Changing a minibinder against SecB

A proline, the second of a back-to-back pair, sits in a loop at this site on the preprotein translocase subunit SecB from Oscillibacter. Its rigid, nonpolar ring lies near an exposed strand edge. We followed an 82-residue minibinder against this surface, and every structure and binding outcome here was predicted, with nothing measured.

The target sequence: MVNVDLVFQKVPELHIKINFNPNEEKNLEIGVNSPFSINYADDNKHYTAILEQRVVSKDDPEQFSIYLKIEGYFDCDEITNDQMKKEVHVQSYYRLFPYAQSLVAQMCVVAGLPPLMIKPIKMSFEDVVITPK

The starting binder: FFPNGNGGTLIWPLRPPDDPEEYVEQAMYDYFEDLDEEPTERQKRRLRRFMRRMRRELDAGRITRFEFWQALILFLIEVVND

Folding the sequences together gives this model.
Amino acid sequence: MVNVDLVFQKVPELHIKINFNPNEEKNLEIGVNSPFSINYADDNKHYTAILEQRVVSKDDPEQFSIYLKIEGYFDCDEITNDQMKKEVHVQSYYRLFPYAQSLVAQMCVVAGLPPLMIKPIKMSFEDVVITPK
Amino acid sequence: FFPNGNGGTLIWPLRPPDDPEEYVEQAMYDYFEDLDEEPTERQKRRLRRFMRRMRRELDAGRITRFEFWQALILFLIEVVND
């Protein structure tokens, strides 16, 4: 297994919009979209992982939406083949996702709403697609 | 950029639940159900013990309702990712 190390993360973008009547609404149907990608440095030992979370009320995004973007800065063992890249992709996702999960729940609590705990994508290395340069 | 981030659908109550502890515990079961797993007995005990402690702090007025919710959800996230 390839070793990865999350050195630090940044949250370059974080938005929340809330516009609903709590006395009349019981439940919202929430859609979650979680793009995830990795940009490798030229040395194949450092990379930036980018995790976005788009959380919206399906019926009306103006009613409720959250967007956040997390950049994780990682070190890893030197990557020499595509199997290692797939392993890095999956491990990096599971390292960053709890941070995104925490931020979404915290934003809800800060806004006076019940915490929303988003769920991770079930990710396996067979599902990872590697894009040539 | 992969995989594509189709993260699914959630049903989310807008009103604060009457029983925050039940809400948080249900969230734990729902999390593991989507992974075709169950929480361990240790995870359940850790969460329940923590929630009982935080309820005592809330009832004693040592923490606010905001702090209570924040503590519960953050600990749940710790437990499920441990």
């Amino acid at each position: 297994m390839v070793n990865v190390d999350l050195v630090f993360q940044k949250v370059p973008e974080l938005h929340i919009k809330i516009n609903f009547n709590p006395n009349e609404e019981k439940n919202l149907e929430i859609g979650v979209n979680s793009p995830f990608s990795i940009n490798y440095a030229d040395d194949n030992k450092h990379y930036t992982a980018i995790l976005e979370q788009r959380v919206v009320s399906k019926d009306d995004p103006e009613q409720f939406s959250i967007y956040l973007k997390i950049e994780g800065y990682f070190d890893c063992d030197e990557i020499t083949n595509d199997q290692m890249k797939k392993e890095v992709h999956v491990q990096s996702y599971y390292r960053l996702f709890p941070y995104a999960q925490s931020l979404v729940a915290q934003m809800c609590v800060v806004a006076g709403l019940p915490p929303l705990m988003i769920k991770p994508i079930k990710m396996s290395f067979e599902d990872v697609v590697i894009t040539p340069k | 950029f992969f995989p594509n981030g189709n993260g699914g659908t959630l049903i989310w109550p807008l009103r604060p639940p009457d029983d925050p502890e039940e809400y948080v515990e249900q969230a734990m079961y729902d999390y593991f159900e989507d992974l075709d797993e169950e929480p361990t007995e240790r995870q359940k005990r850790r969460l329940r013990r923590f929630m009982r402690r935080m309820r005592r702090e809330l009832d004693a007025g040592r923490i606010t309702r905001f702090e209570f919710w924040q503590a519960l959800i953050l600990f749940l996230i710790e437990v499920v990712n441990d």

At the start, the binder's strand paired with target Leu28, Ile30 and Val32, and its Trp12 nestled among target Leu28, Ile30, Phe64, Cys108, Leu113, Pro114 and Leu116. Its first and third helices met that proline, Pro115, and target Met117. Each variant changed binder residues in the best design so far.

We began with Phe2 to Tyr and Arg15 to Lys, and this variant was predicted to bind about as favorably as the start. Both loop positions were peripheral: the tyrosine only brushed target Phe36 and Val129, and lysine, like arginine, grazed target Glu24 and Glu25. We kept the starting design.

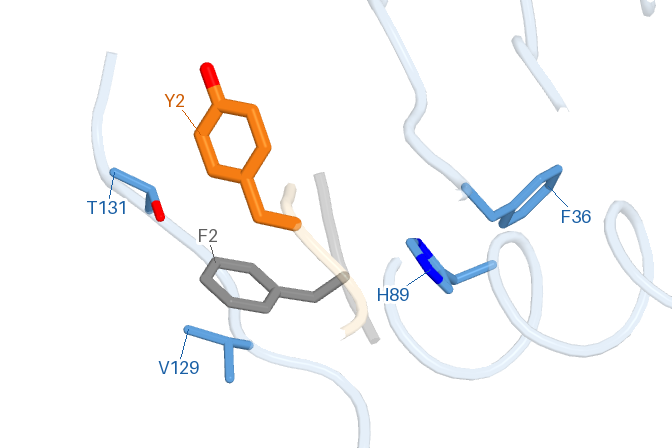
Phe2 to Tyr near target Phe36, His89, Val129 and Thr131, with the old side chain gray, the new one orange and the target blue. Throughout, dashed lines are the polar contacts of just the one model drawn; the discussion ignores those that don't recur across predictions.

With Phe66 to Arg and Ile73 to Pro, both in the third helix, the binder was expected to bind far more avidly. Arg66 gave up phenylalanine's hold on target Val109 and Val110, and Pro73 kept only target Pro115. Elsewhere, binder Trp12 gained a hydrogen bond to the Pro115 backbone and binder Asp36 reached target Lys122. Since proline usually strains a helix, the gain may have reflected a resettled interface. Both changes were carried forward.

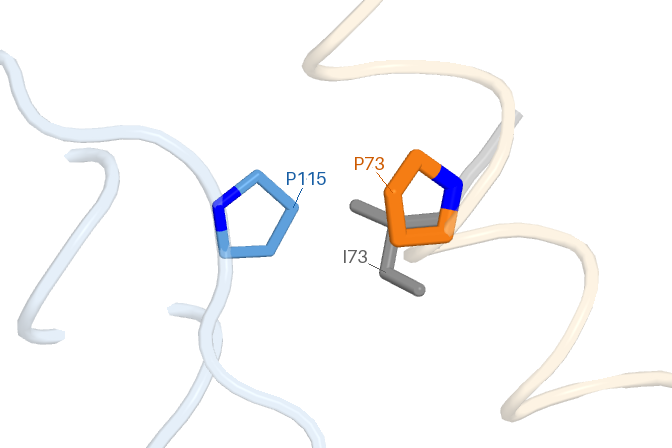
Ile73 to Pro beside target Pro115, with the old binder laid onto the new pose.

Gly8 to Asp, Leu10 to Phe and Arg15 to Ala together weakened predicted binding. The two strand positions kept their pairing, but alanine lost arginine's hydrogen bond to the target Asn23 backbone. Binder Thr9 and Trp12 also lost hydrogen bonds, to target Lys58 and Pro114, suggesting a less well seated strand.

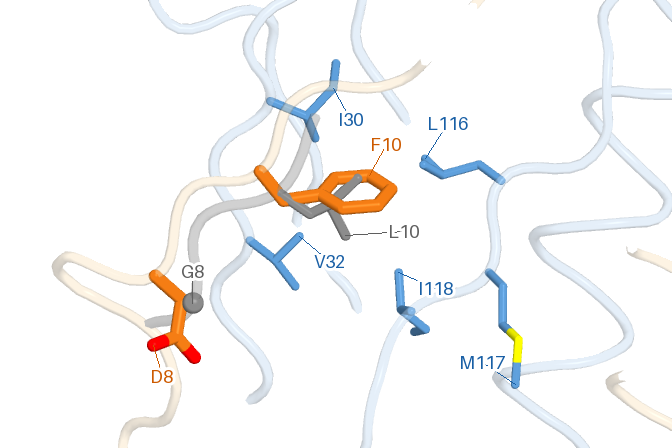
Leu10 to Phe and Gly8 to Asp, with target Ile30, Val32 and Leu116.

Carrying Pro3 to Ala and Asn6 to Asp, the binder was essentially unchanged in modelled binding. Alanine, which has the backbone NH that proline lacks, hydrogen-bonded to target Phe36, and binder Gly5 and Gly7 paired with the target too. Those extra bonds brought no clear benefit, and neither change was kept.

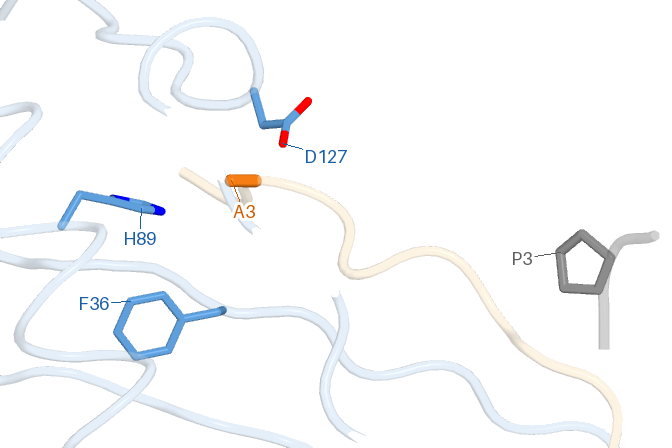
Pro3 to Ala near target Phe36, His89 and Asp127, with the old binder overlaid on the new pose.

The variant with Phe2 to Tyr, Leu10 to Arg and Ile77 to Leu was predicted to bind less favorably than the best design so far. Arg10 traded nonpolar contact with target Ile30 and Leu116 for a positive charge near target Lys119, a plausible source of repulsion. Tyr2 found target Met123 and Leu77 kept its partners, but binder Trp12 lost its bonds to both target prolines.

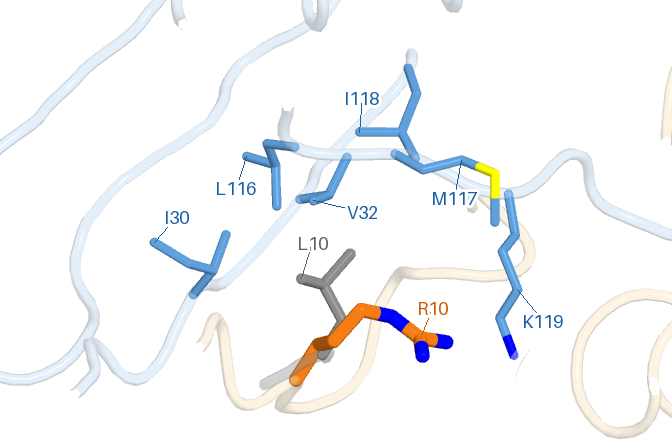
Leu10 to Arg among target Ile30, Leu116 and Lys119.

The binder with Phe1 to Leu, Pro13 to Phe and Leu35 to Trp was expected to bind less avidly. Leu1 found target Ile38, Tyr40 and Ile130, while Phe13 remained marginal. Trp35, in the first helix, still lay against target Pro120 and Lys122, but neighboring binder Asp36 lost its salt bridge to that lysine, perhaps displaced by the larger ring.

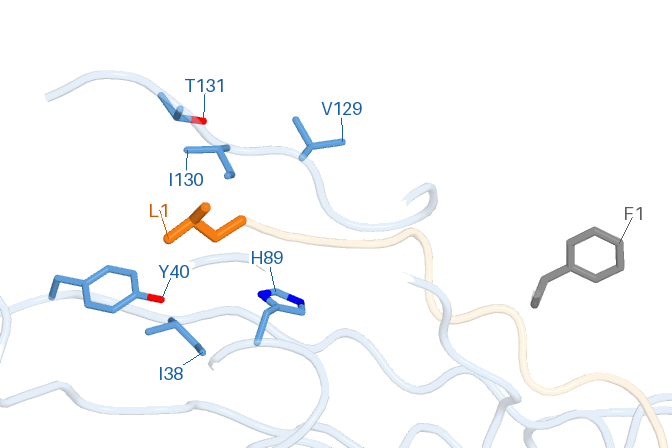
Phe1 to Leu near target Ile38, Tyr40 and Ile130, with the old binder placed on the new pose.

Leu14 to Tyr with Arg15 to Glu lowered computed affinity. Just beyond the binder's strand, Leu14 had tucked against target Phe20, Lys26, Leu28 and Pro114. Tyrosine, possibly too large there, merely skimmed Pro114 and lost the backbone bond to Lys26. Glu15, an acid near the target's own glutamates, found no lasting partner.

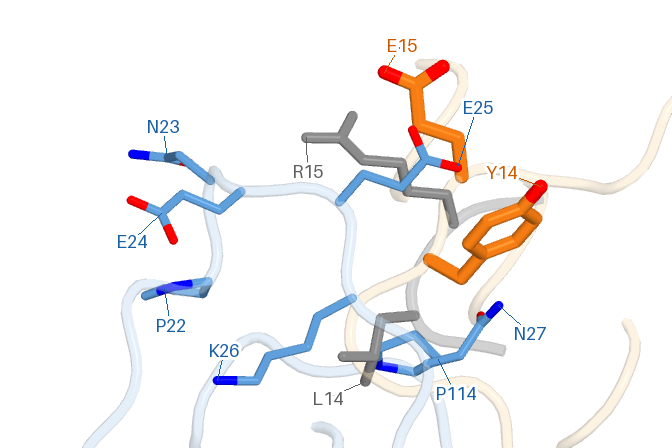
Leu14 to Tyr and Arg15 to Glu beside target Pro22 through Asn27 and Pro114.

Carrying Pro3 to Ala, Arg15 to Gln and Pro73 back to Ile, the binder improved in predicted binding. Glutamine's neutral amide hydrogen-bonded to the backbone of target Pro22 and Glu25, replacing arginine's bond to Asn23. Ile73 still met target Pro115, so proline was not needed for that contact, and Ala3 touched the target only lightly. No single change could claim the credit, and all three went into the best design so far.

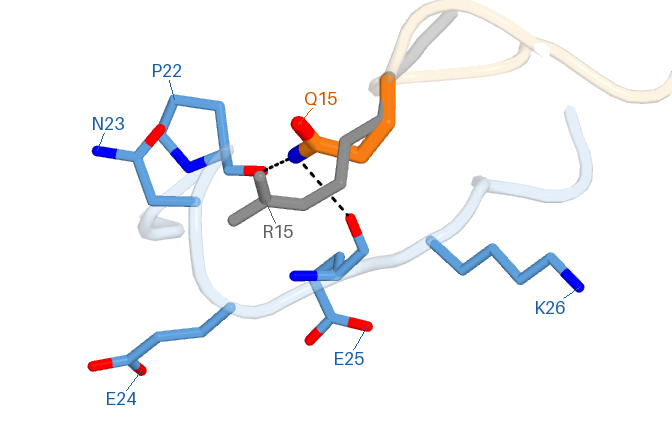
Arg15 to Gln alongside target Pro22, Asn23 and Glu25.

The Gly5 to Gln, Leu10 to Phe and Leu74 to Ala variant was computed to bind far less favorably. Gln5 reached target Pro35, and Phe10 added target Val32 and Leu116. However, the short Ala74 let go of target Pro115, and binder Trp12 lost its hydrogen bond there. Broader contact along the strand apparently could not compensate.

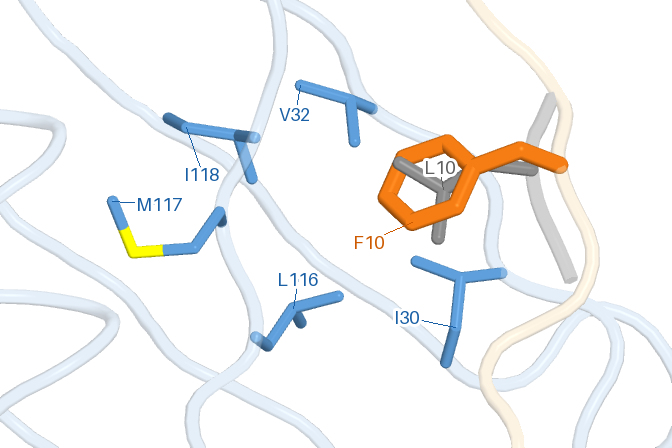
Leu10 to Phe amid target Ile30, Val32, Leu116 and Ile118.

With Arg66 to Leu, Leu76 to Met and Val80 to Ala, the binder was expected to bind much less avidly. Arg66 had by now formed a hydrogen bond to target Asn23, which leucine exchanged for contact with target Pro114. Met76 stayed on target Met117, but Ala80 no longer reached it. Either loss along this helix could have mattered.

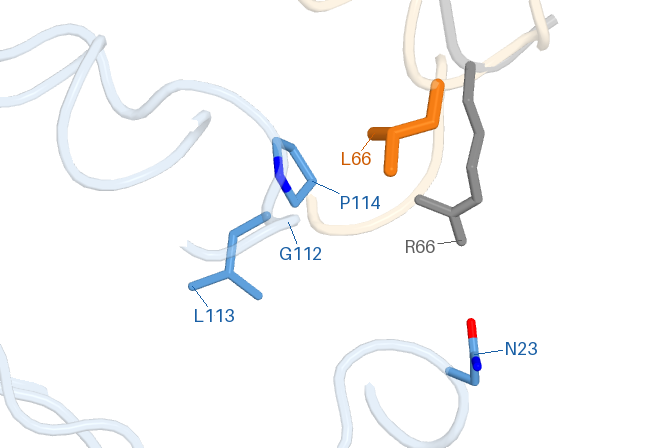
Arg66 to Leu near target Asn23, Gly112, Leu113 and Pro114.

Leu35 to Val and Asn81 to Gln weakened modelled binding. The shorter Val35 left target Pro120 and Lys122 for Tyr94. At the end of the third helix, the longer Gln81 bonded to target Arg95, abandoning Pro98 and Gln101. Both kept their chemical character, which suggested that reach mattered.

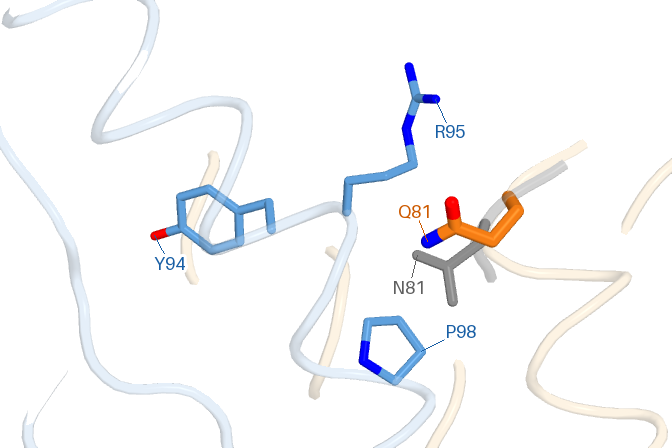
Asn81 to Gln near target Tyr94, Arg95 and Pro98, with the old binder overlaid on the new pose.

Carrying Pro13 to Arg, Gln15 to Glu and Asp36 to Thr, the binder was impaired in predicted binding. Arg13 stayed marginal. Glu15 lost glutamine's bonds to the target backbone, as might be expected of a carboxylate that cannot donate them, and neutral Thr36 gave up the salt bridge to target Lys122.

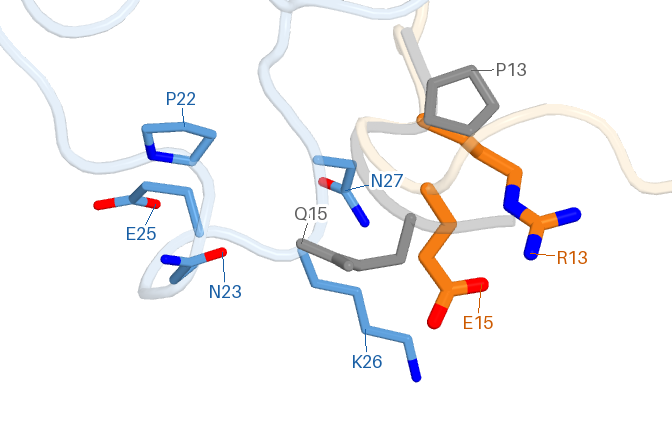
Gln15 to Glu and Pro13 to Arg, with target Pro22, Glu25, Lys26 and Asn27.

In simulations, the Ala3 to Gly and Leu35 to Met variant was predicted to bind about as favorably as the best design so far. Gly3 stayed peripheral, while methionine kept target Lys122 and exchanged Pro120 for Tyr94. A flexible nonpolar chain of similar size seemed acceptable, though we kept neither change.

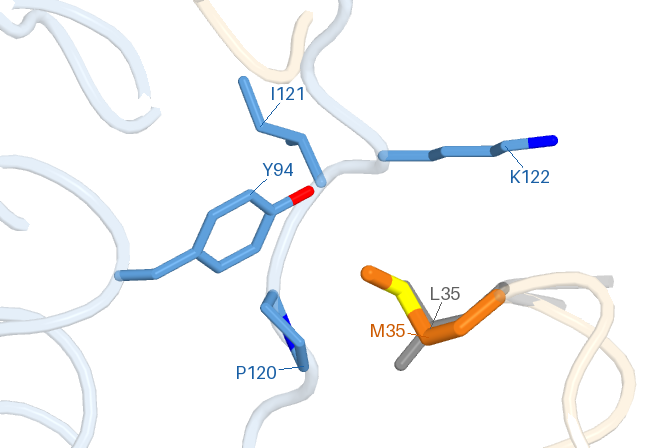
Leu35 to Met among target Tyr94, Pro120 and Lys122.

The binder with Asn6 to Thr, Tyr31 to His and Leu74 to Val was expected to bind far less avidly. Position 6 hardly engaged either way. His31, in the first helix, left target Met117 and Pro120 for Tyr94 and Pro98, and Val74 slipped off target Pro115. Both smaller side chains thus withdrew from the same nonpolar stretch, a likely cost.

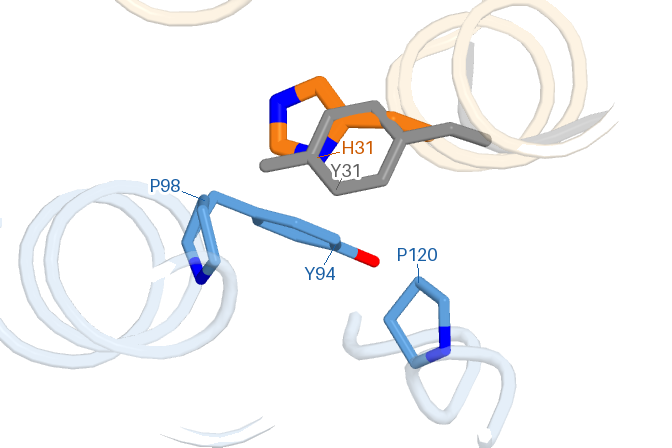
Tyr31 to His near target Tyr94, Pro98 and Pro120, with the old binder laid onto the new pose.

Tyr31 to Asp, Leu35 to Phe and Arg66 to Trp reduced computed affinity. Asp31 formed a salt bridge with target Lys119 but surrendered the ring's contact with Met117 and Pro120. Phe35 kept leucine's partners and added target Tyr94, while Trp66 traded the Asn23 bond for target Pro114. The new charge pair apparently did not repay these losses.

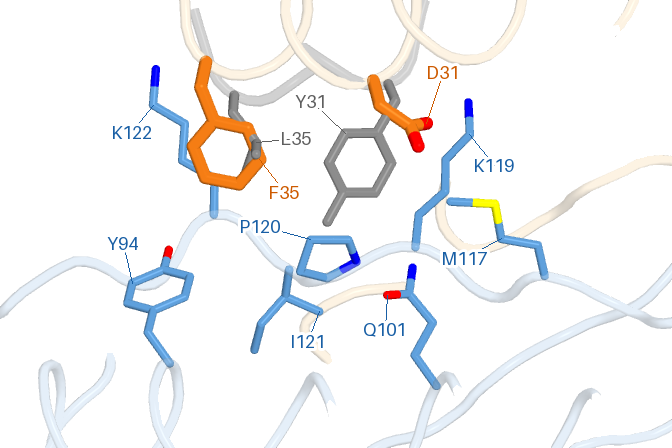
Leu35 to Phe and Tyr31 to Asp, with target Tyr94, Met117, Lys119, Pro120 and Lys122.

Carrying Asn4 to Ser and Leu14 to Asn, the binder was greatly impaired in modelled binding. Ser4 lost target Met123. Asn14 stayed near target Phe20 and Leu28 and added hydrogen bonds, but left Pro114, and binder Gln15 lost its own bonds. A polar amide probably suited that greasy recess poorly.

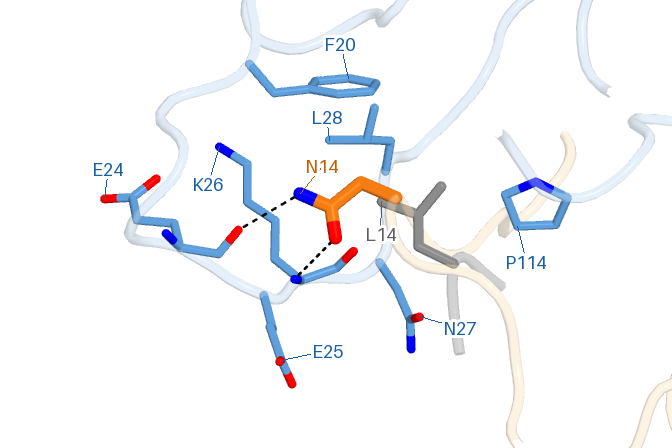
Leu14 to Asn among target Phe20, Glu24, Lys26, Leu28 and Pro114.

The Gly8 to Ala, Gln70 to Glu and Ile77 to Tyr variant was predicted to bind far less favorably. Ala8 kept its strand pairing, Glu70 lost target Val109, and Tyr77 retained target Gln101 and Met117. Binder Val80 came off Met117, perhaps crowded by the ring, but these modest shifts did not explain so large a drop.

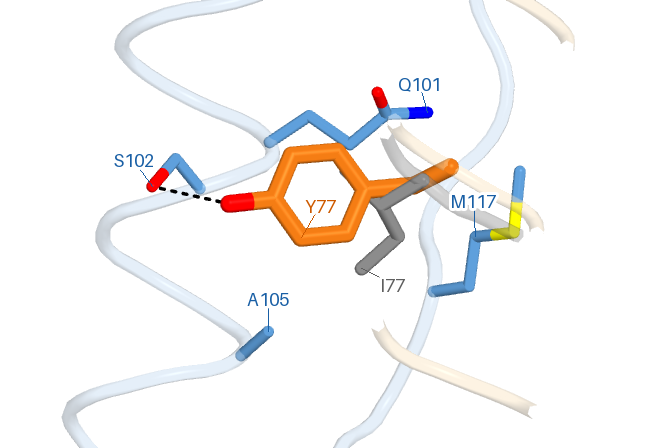
Ile77 to Tyr beside target Gln101, Ser102, Ala105 and Met117.

With Phe2 to Gln, Ala3 to Ile and Leu76 to Tyr, the binder was expected to bind much less avidly. Its N-terminal loop gained considerably, with Gln2 bonding to target Ile38, Tyr40 and His89, and Ile3 to target Val129. Tyr76 stayed on target Met117, yet binder Val80 again lost it. Crowding there may have mattered, though the contacts left the size of the fall unexplained.

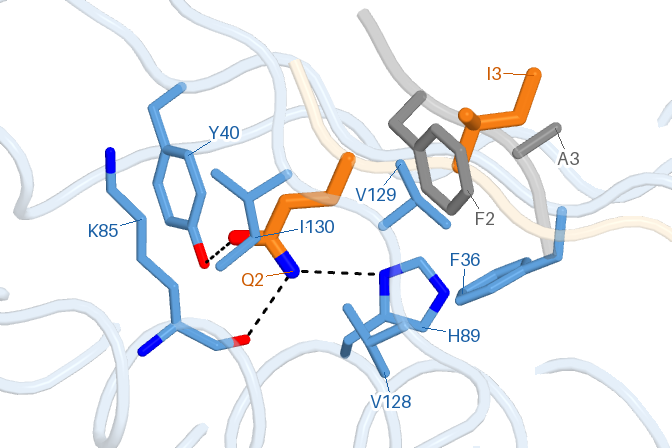
Phe2 to Gln and Ala3 to Ile, with target Tyr40, Lys85, His89 and Val129.

Leu35 to Ala with Leu74 to Lys sharply weakened predicted binding. Ala35 no longer reached target Pro120 or Lys122, and the charged Lys74 left target Pro115 for Gln106. Two nonpolar supports, on separate binder helices, disappeared together.

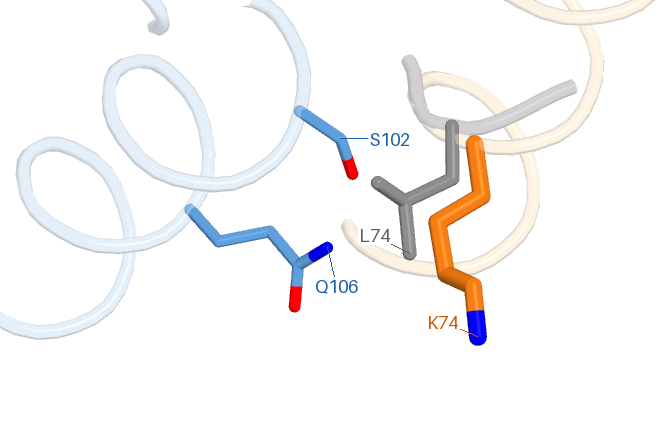
Leu74 to Lys near target Ser102 and Gln106, with the old binder overlaid on the new pose.

The best design overall therefore carried Pro3 to Ala, Arg15 to Gln and Phe66 to Arg. It was predicted to bind far better than the start, with a confidently modelled interface.

Its sequence: FFANGNGGTLIWPLQPPDDPEEYVEQAMYDYFEDLDEEPTERQKRRLRRFMRRMRRELDAGRITRREFWQALILFLIEVVND

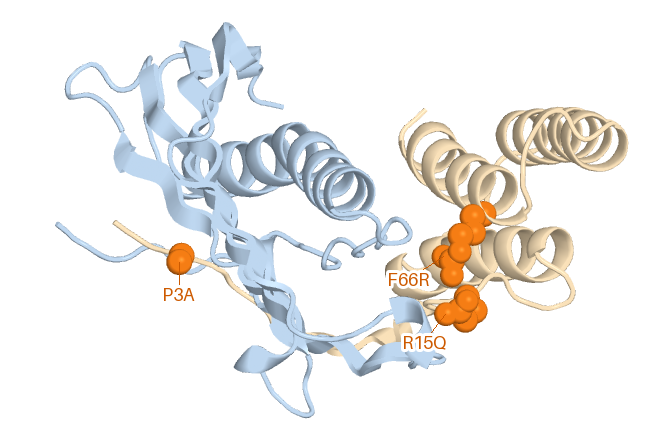
The final complex, with the target pale blue, the binder pale orange and side chains that differ from the start as orange spheres.

So what does this target want? Because changes came in groups, the answers are inferences. The predictions favor a binder strand paired with target Leu28 through Val32, presenting Leu10 and Trp12 and followed by Leu14. Trp12 was never varied, but it stayed central, and its hydrogen bonds to the target prolines often broke in poorer variants.

They also favor well-fitted nonpolar cover: binder Ile73 and Leu74 on target Pro115, binder Tyr31, Leu76, Ile77 and Val80 around target Met117, and leucine or methionine at binder position 35. Around that core, they favor hydrogen-bond donors at binder Gln15, Arg66 and Asn81, with binder Asp34 and Asp36 facing target Lys119 and Lys122.

They disfavor positive charge at binder position 10, bulk or polarity at 14, an acid at 15, smaller side chains at 31 and 80, and aromatic rings at 35, 76 and 77. Every variant that replaced Leu74 lost that position's hold on target Pro115 and fared far worse in the models, and extra contacts from the N-terminal loop never made up for a disturbed core.